# Designing a minibinder against holo-[acyl-carrier-protein] synthase

The target is holo-[acyl-carrier-protein] synthase from the Parcubacteria group.

Target sequence: MIGIDIADIKRFKKIKQEDFSLWEKVFTDSEWEYCFNKPNPSQHLAGIFASKEAVMKAVGSDIMKRYDLIEVTHDGNGKPNVVLKTKEIHKLEISISHDGGLAIAVAIKIK

Starting binder sequence: MELEEGVEILFRIAKKVKSPRLRRKVLKMARNLIERYAENPSPRERELYRIIDRMIRELERAQ

A model of the two together, with the target as the first chain:
Amino acid sequence: MIGIDIADIKRFKKIKQEDFSLWEKVFTDSEWEYCFNKPNPSQHLAGIFASKEAVMKAVGSDIMKRYDLIEVTHDGNGKPNVVLKTKEIHKLEISISHDGGLAIAVAIKIK
Amino acid sequence: MELEEGVEILFRIAKKVKSPRLRRKVLKMARNLIERYAENPSPRERELYRIIDRMIRELERAQ
């Protein structure tokens, strides 16, 4: 039902926009573009990573370590949403916060 | 995990983080879980809500 994850922003500090080919198994090109259009890409990369980890914990073994099946999007107000590319339909809500070198995400499985 | 367990974990995280701003944000995440998803909160969830809400108010007053 609920998954929670914490990511250390420091893990993402040295990632440059041109490094996408090294990270494309973890982040989609849309997520990558979103993060690098922000002043501080590393905290947003950490937030999306923590969100995917939280989603995996909320959904379970069917998507464990399948970052390619999870996409985090943002609406016009900056609210994060998750899209799952699984055969079975799961409805989830996510919340992300970052400060003080940490990103924290919560995923809630509704169905 | 169940909602109560998730709220408990966020509460423990909030107590351990060093940044007061992050602590307040995490406490707000926990309070929001109860407000949005606990249609009939358990006694523990109601207790946690009161504690969390008080801590948020104290952090906001500390300027």

All structures and binding outcomes here are computed predictions, not assay measurements.

## 1. Serine 19 to lysine and leucine 33 to phenylalanine

Carrying serine 19 to lysine and leucine 33 to phenylalanine, the binder is predicted to bind far more weakly than the parent sequence, meaning the best design so far. In the parent, loop residue Ser19 hydrogen bonds to the target's Asp99, and Leu33, in the second helix, rests against the target's Val106 and Ile108. The variant cannot be placed reliably on the target, so its contacts offer no explanation. Either enlarged side chain could be responsible, and both are discarded.

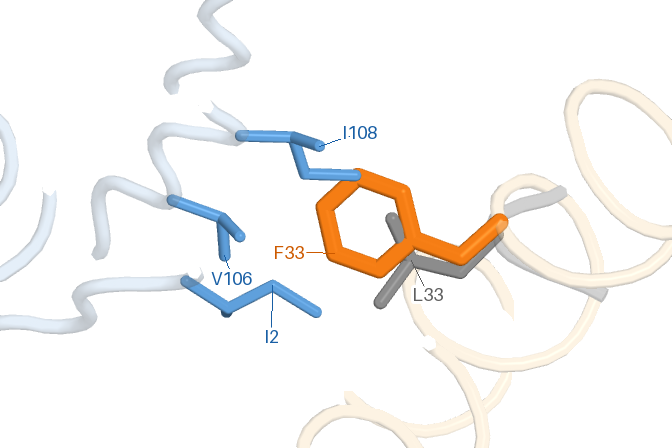
Leucine 33 to phenylalanine, with the old side chain in gray, the new one in orange, and target Ile2, Val106 and Ile108 in blue. Each close-up shows one of several predicted models, with close polar atoms joined by dashes; some don't hold up in repeat predictions, and the text doesn't count them.

## 2. Arginine 36 to lysine

Swap arginine 36 to lysine and predicted binding ends up about level with the parent's. Arg36, in the second helix, forms a salt bridge with the target's Glu93. Lysine keeps the positive charge but is shorter and only grazes that glutamate, while binder Leu33 loses touch with target Ile108. Neither contact seems critical, and the parent is retained.

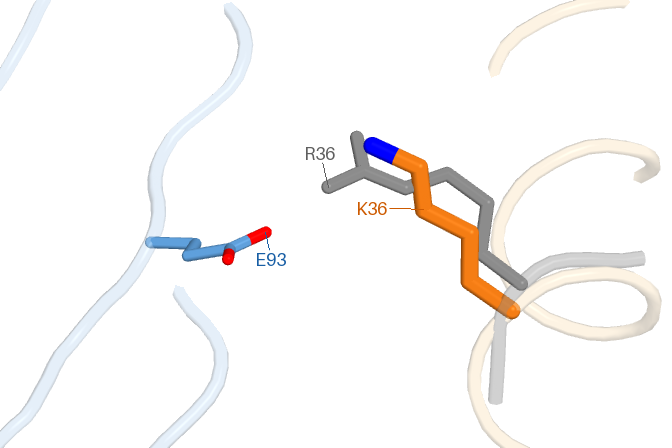
Arginine 36 to lysine, with target Glu93.

## 3. Glutamate 2 to aspartate and glycine 6 to alanine

The variant with glutamate 2 to aspartate and glycine 6 to alanine shows a gain in predicted affinity. In the binder's opening loop, Glu2 brushes the target's Met1 and Ile2, and Asp2 brushes only Ile2. In the first helix, Gly6 scarcely reaches target Ile4, whereas Ala6 sits against target Ile2. The binder's Met1 also gains contact with Ile4.

Alanine adds a small nonpolar surface and favors a helix more than glycine does, which could suit these hydrophobic target residues. The substitutions are not tested separately, however, so neither can claim the gain. Both enter the parent sequence.

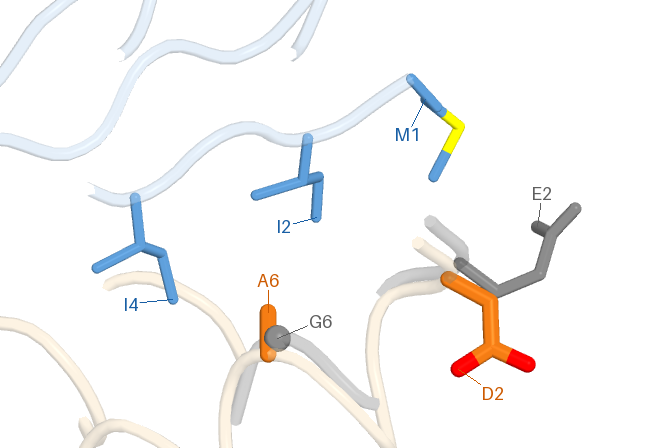
Glycine 6 to alanine and glutamate 2 to aspartate, with target Met1, Ile2 and Ile4.

## 4. Methionine 1 to leucine and methionine 29 to threonine

The predicted affinity conferred by methionine 1 to leucine with methionine 29 to threonine falls far below the parent's. Leu1 preserves the backbone hydrogen bond to target Ile2 and the packing against Ile2 and Ile4. Met29, in the second helix, spans the target's Ser95, Ile104, Ala105 and Val106, but the short threonine reaches only Val106. Binder Leu22 gains target Ser97, while Leu3 loses target Ile2 and Leu33 loses Val106.

The contacts cast suspicion on position 29, although a paired change cannot settle the matter. Neither substitution is kept.

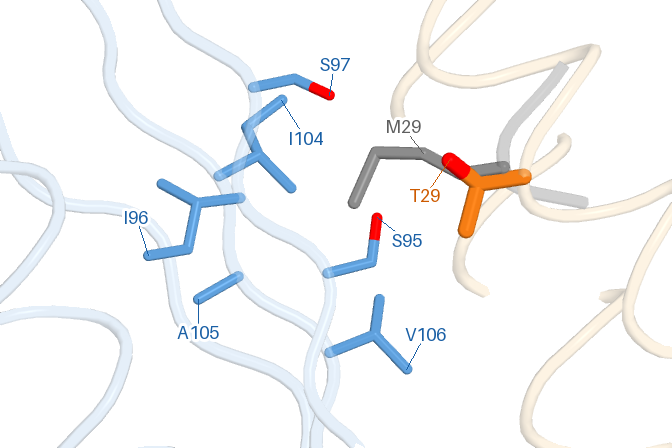
Methionine 29 to threonine, with target Ser95, Ile96, Ser97, Ile104, Ala105 and Val106.

## 5. Methionine 1 to glutamine

With methionine 1 to glutamine, predicted binding goes down sharply. Gln1 makes no lasting contact with the target, giving up both the packing against Ile2 and Ile4 and the backbone hydrogen bond to Ile2. Binder Leu22 also loses target His98. Since leucine preserved the local contacts and polar glutamine does not, a hydrophobic side chain probably holds this end of the backbone against the target strand. Met1 stays.

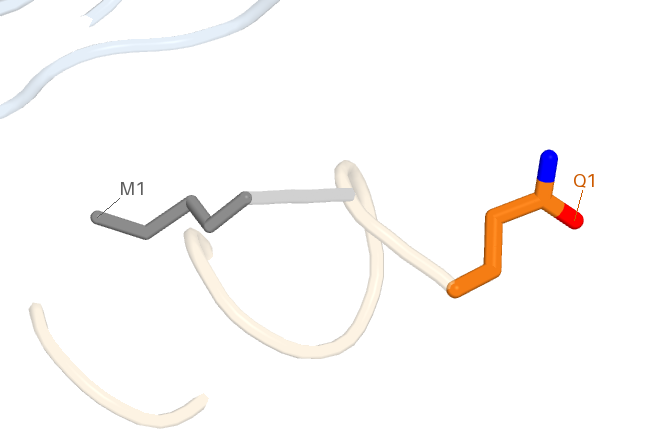
Methionine 1 to glutamine, with the old binder laid onto the new pose and no target residue near enough to draw.

## 6. Leucine 10 to lysine

Carrying leucine 10 to lysine, the binder is severely impaired in predicted binding. Leu10, in the first helix, lies against the target's Ile4 and Val106. Lys10 finds no stable partner, and the binder shifts position. Its Lys16 now forms a salt bridge with target Asp5, Val17 meets Ile6 and Lys25 leans on Asp99, but its Met1 loses its hold on Ile2 and Ile4.

Burying a charge against nonpolar side chains is costly, which probably drives the rearrangement. The new contacts do not compensate, and Leu10 is retained.

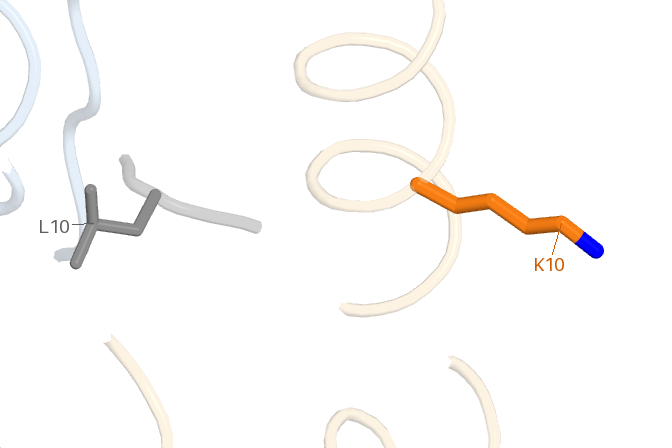
Leucine 10 to lysine, with the old binder laid onto the new pose and no target residue near enough to draw.

## 7. Arginine 36 to lysine

Swap arginine 36 to lysine in the current parent and the modelled binding is about as strong as before. This time lysine maintains the salt bridge with the target's Glu93. The outcome matches that of variant 2, where the bridge lapsed, suggesting that this charge pair contributes little. The parent is unchanged.

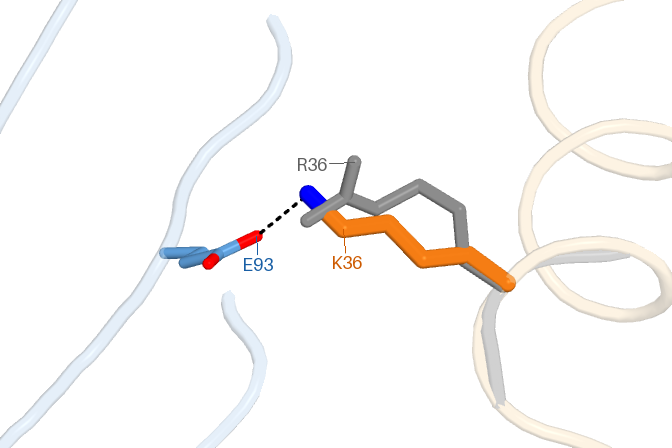
Arginine 36 to lysine, with target Glu93.

## 8. Arginine 21 to threonine and methionine 29 to asparagine

The variant with arginine 21 to threonine and methionine 29 to asparagine suffers a large loss of predicted affinity. In the second helix, Arg21 only skims the target's Asp99 in this parent, and Thr21 settles against it. Asn29 hydrogen bonds to target Ser95 but abandons methionine's packing across Ser95, Ile104, Ala105 and Val106. Binder Leu33 again loses Val106.

Neither substitution is isolated, and neither is kept. Still, both variants with a short polar residue at position 29 fare badly, consistent with a need for a long nonpolar side chain there.

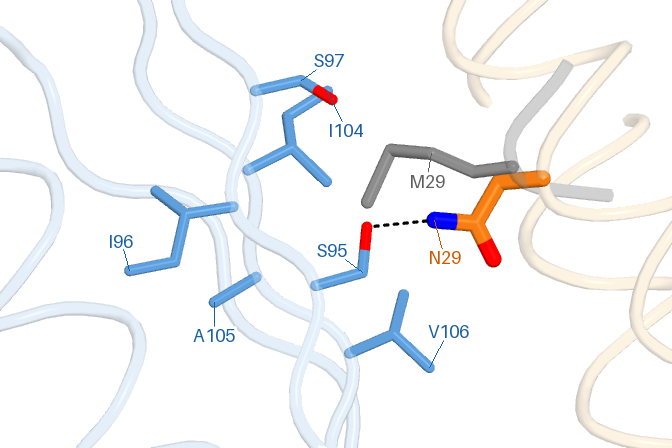
Methionine 29 to asparagine, with target Ser95, Ile96, Ser97, Ile104, Ala105 and Val106.

## 9. Arginine 24 to valine

The affinity conferred by arginine 24 to valine is predicted to exceed the parent's. Position 24 lies in the second helix, and neither residue has a persistent contact with the target, so the contacts do not explain the gain. Removing a charge from this arginine- and lysine-rich stretch might ease repulsion within the binder, but that is conjecture. Val24 is carried forward.

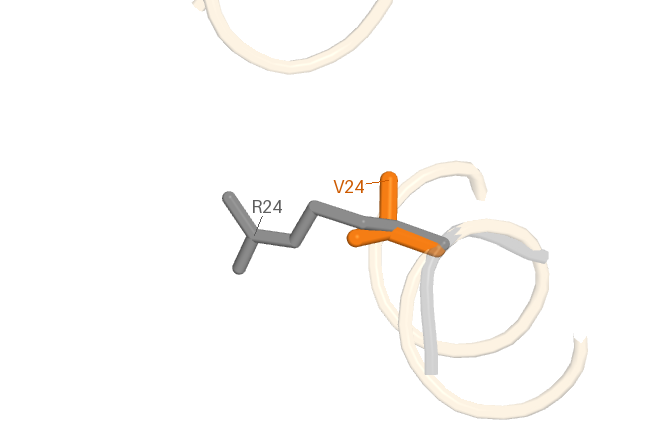
Arginine 24 to valine, with no target residue near enough to draw.

## 10. Lysine 25 to asparagine

With lysine 25 to asparagine, predicted binding goes up. Lys25, in the second helix, lies against the target's Ser97, hydrogen bonds to the backbone of His98 and forms a salt bridge with Asp99. Asparagine exchanges these for a hydrogen bond to Ser97. One turn along the helix, Met29 gains target Ile96 and Ser97 while losing Ala105, and Leu33 loses target Ile108.

A compact amide suits a serine hydroxyl, and it may let the helix settle more favorably on this strand. Asn25 joins the parent sequence.

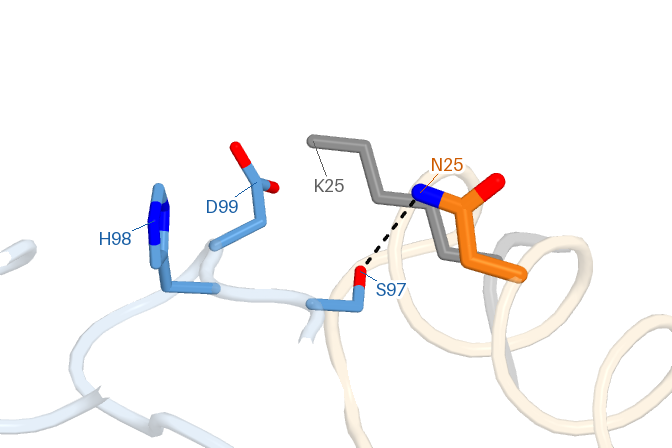
Lysine 25 to asparagine, with target Ser97, His98 and Asp99.

## 11. Phenylalanine 11 to tyrosine and arginine 36 to lysine

Carrying phenylalanine 11 to tyrosine and arginine 36 to lysine, the binder is essentially unchanged in predicted binding. Position 11, in the first helix, has no regular target partner with either ring. Lys36 makes only glancing contact with target Glu93 in place of the salt bridge, and binder Tyr37 loses target Ile110. These losses appear to be tolerated, but with no gain the parent stands.

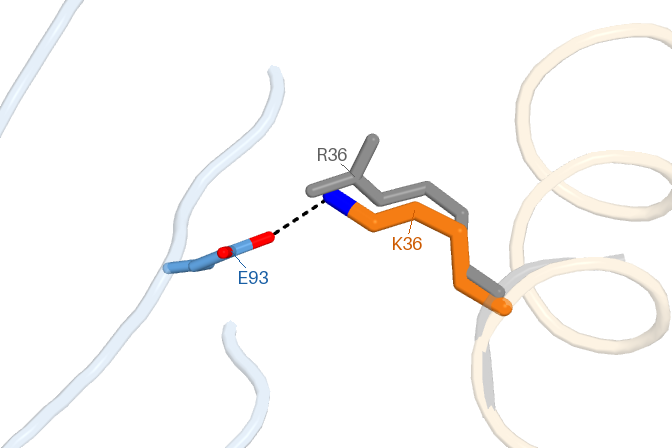
Arginine 36 to lysine, with target Glu93.

## 12. Arginine 36 to lysine

Swap arginine 36 to lysine alone and the binder is again expected to bind much like the parent. Here the salt bridge with target Glu93 disappears, and Lys36 has no consistent target contact at all. Salt bridges exposed to water often contribute little, which may be why the outcome is the same with or without this one. Arg36 remains.

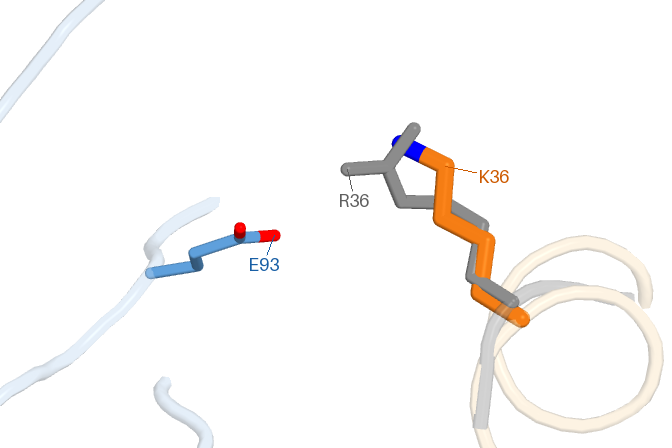
Arginine 36 to lysine, with target Glu93.

## 13. Phenylalanine 11 to tyrosine

The variant with phenylalanine 11 to tyrosine alone is roughly at parity with the parent in predicted affinity. Neither ring engages the target, so the added hydroxyl presumably has little to influence. Each half of variant 11 is thus neutral by itself, and that result did not hide a gain cancelling a loss. Phe11 stays.

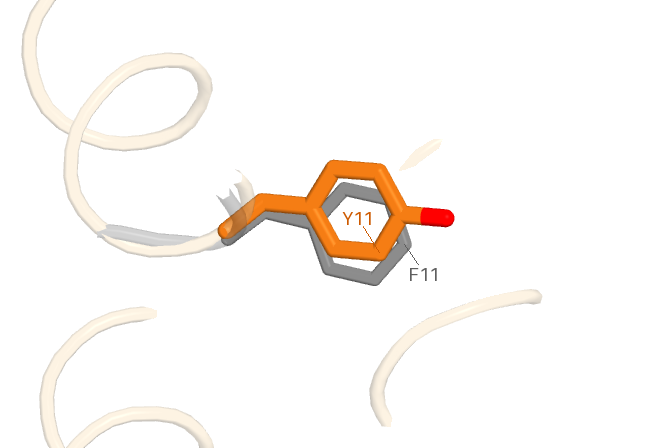
Phenylalanine 11 to tyrosine, with no target residue near enough to draw.

## 14. Leucine 33 to tyrosine

The predicted affinity conferred by leucine 33 to tyrosine trails that of the parent. Leu33 touches the target's Val106. Tyrosine keeps that contact, reaches Ile108 and hydrogen bonds to Ser95, but binder Met29 loses target Ile104 and Tyr37 loses Ile110.

The ring may gain its contacts at the expense of its neighbors' fit. That would agree with the phenylalanine in variant 1, although a second substitution clouds that comparison. Leu33 is retained.

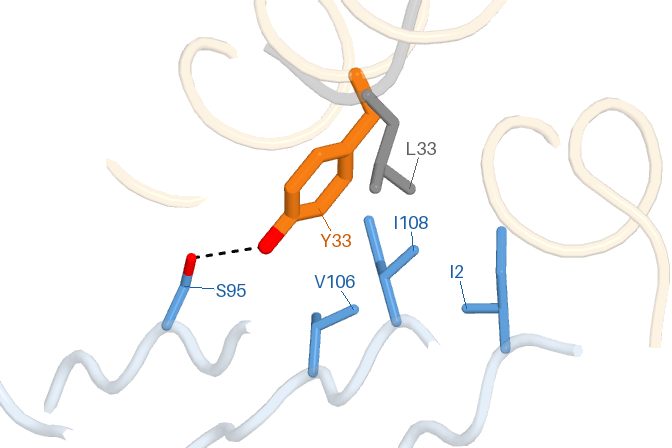
Leucine 33 to tyrosine, with target Ile2, Ser95, Val106 and Ile108.

## 15. Isoleucine 13 to tryptophan

With isoleucine 13 to tryptophan, predicted binding drops steeply. Both residues contact the target's Ile6 from the first helix, so the contacts alone do not account for the loss. The large, rigid indole may fit poorly in a space that suits isoleucine, even though both are hydrophobic. The substitution is discarded.

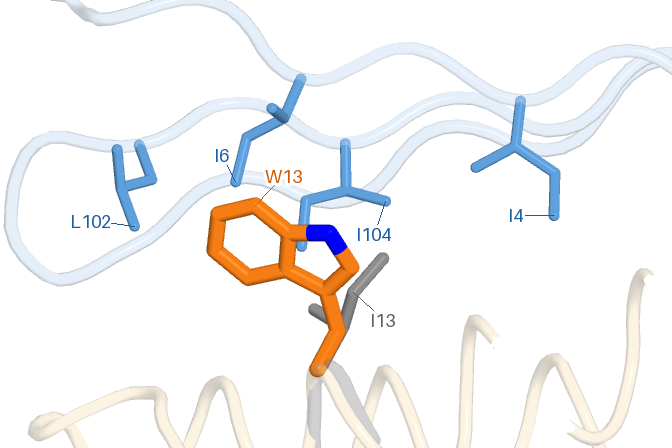
Isoleucine 13 to tryptophan, with target Ile4, Ile6, Leu102 and Ile104.

## 16. Arginine 21 to tyrosine

Carrying arginine 21 to tyrosine, the binder is predicted to bind less well than the parent. In this parent, Arg21 both rests against the target's Asp99 and forms a salt bridge with it. Tyrosine keeps the contact but cannot pair with the charge, and binder Leu22 loses Asp99 as well. A positive residue seems useful here, perhaps especially now that Lys25 is gone. Arg21 stays.

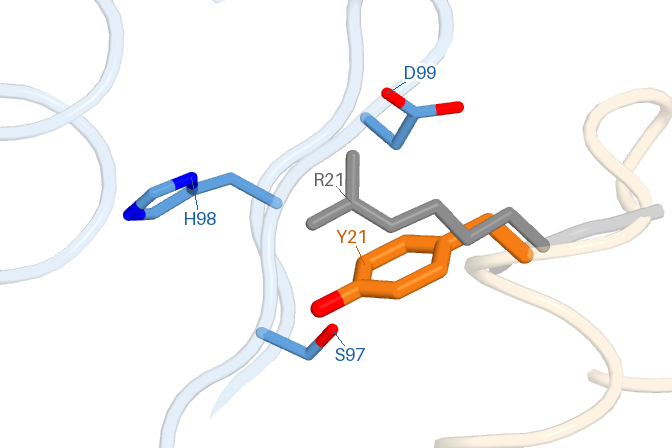
Arginine 21 to tyrosine, with target Ser97, His98 and Asp99.

## 17. Asparagine 25 to leucine

Swap asparagine 25 to leucine and the design ends up a much weaker binder in the prediction. Leucine is similar in size and still touches the target's Ser97, but its side chain cannot hydrogen bond. Binder Met29 also loses Ser97, though Leu33 regains target Ile108. Lysine and asparagine both give this part of the target a polar partner, and leucine probably covers polar groups without satisfying them. Asn25 is kept.

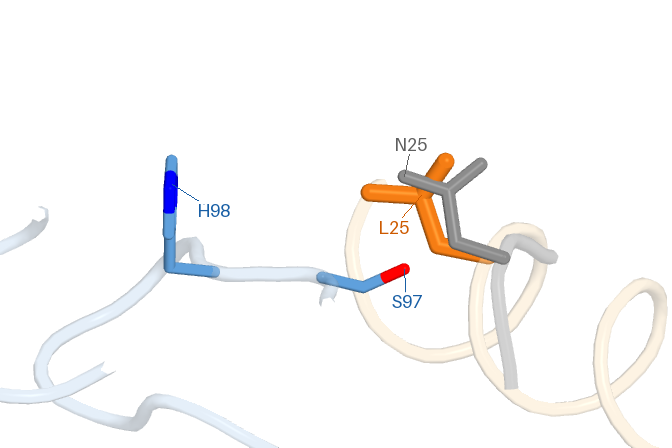
Asparagine 25 to leucine, with target Ser97 and His98.

## What this target wants from a binder

The best design overall is variant 10, which combines glutamate 2 to aspartate, glycine 6 to alanine, arginine 24 to valine and lysine 25 to asparagine. It is predicted to bind far better than the starting design, and its interface is modelled with confidence.

Final binder sequence: MDLEEAVEILFRIAKKVKSPRLRVNVLKMARNLIERYAENPSPRERELYRIIDRMIRELERAQ

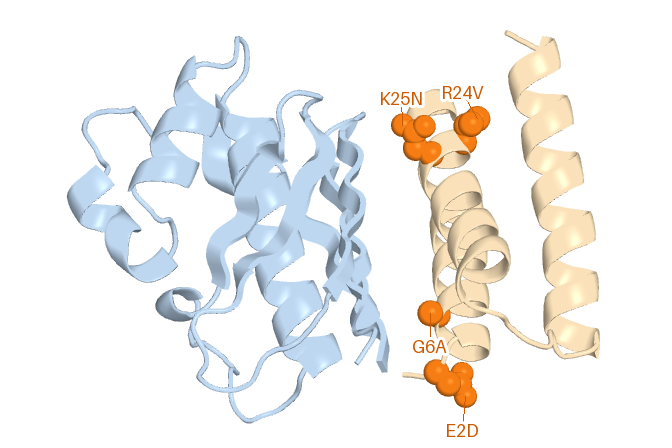
The final complex, with the target in pale blue, the binder in pale orange and the side chains that differ from the start as orange spheres.

The predictions favor nonpolar side chains of moderate size across the target's strands. The binder's Met1, Leu3, Ala6, Ile9, Leu10 and Ile13 together cover target Ile2, Ile4, Ile6 and Val106. From the second helix, Leu22, Met29 and Leu33 cover a surface that includes Leu102, Ile104 and Val106, while Tyr37 reaches Ile108 and Ile110 and hydrogen bonds to Glu93. Of these, positions 1, 10, 13 and 33 are tested by single substitutions, and the case for Met29 rests on paired ones.

Around the target's Ser97 and Asp99, the predictions favor polar partners: a compact hydrogen-bonding residue at binder position 25 and a positive charge at 21, with Ser19 also bonding to Asp99. Position 36 accepts arginine or lysine, and position 11 phenylalanine or tyrosine. Val24 is favored for reasons the interface does not reveal.

The predictions argue against a polar residue at position 1, a charge at 10, bulky rings at 13 or 33, leucine at 25 and, less certainly, short polar residues at 29. They favor preserving the fit of the hydrophobic surface over adding an isolated hydrogen bond or salt bridge at its expense.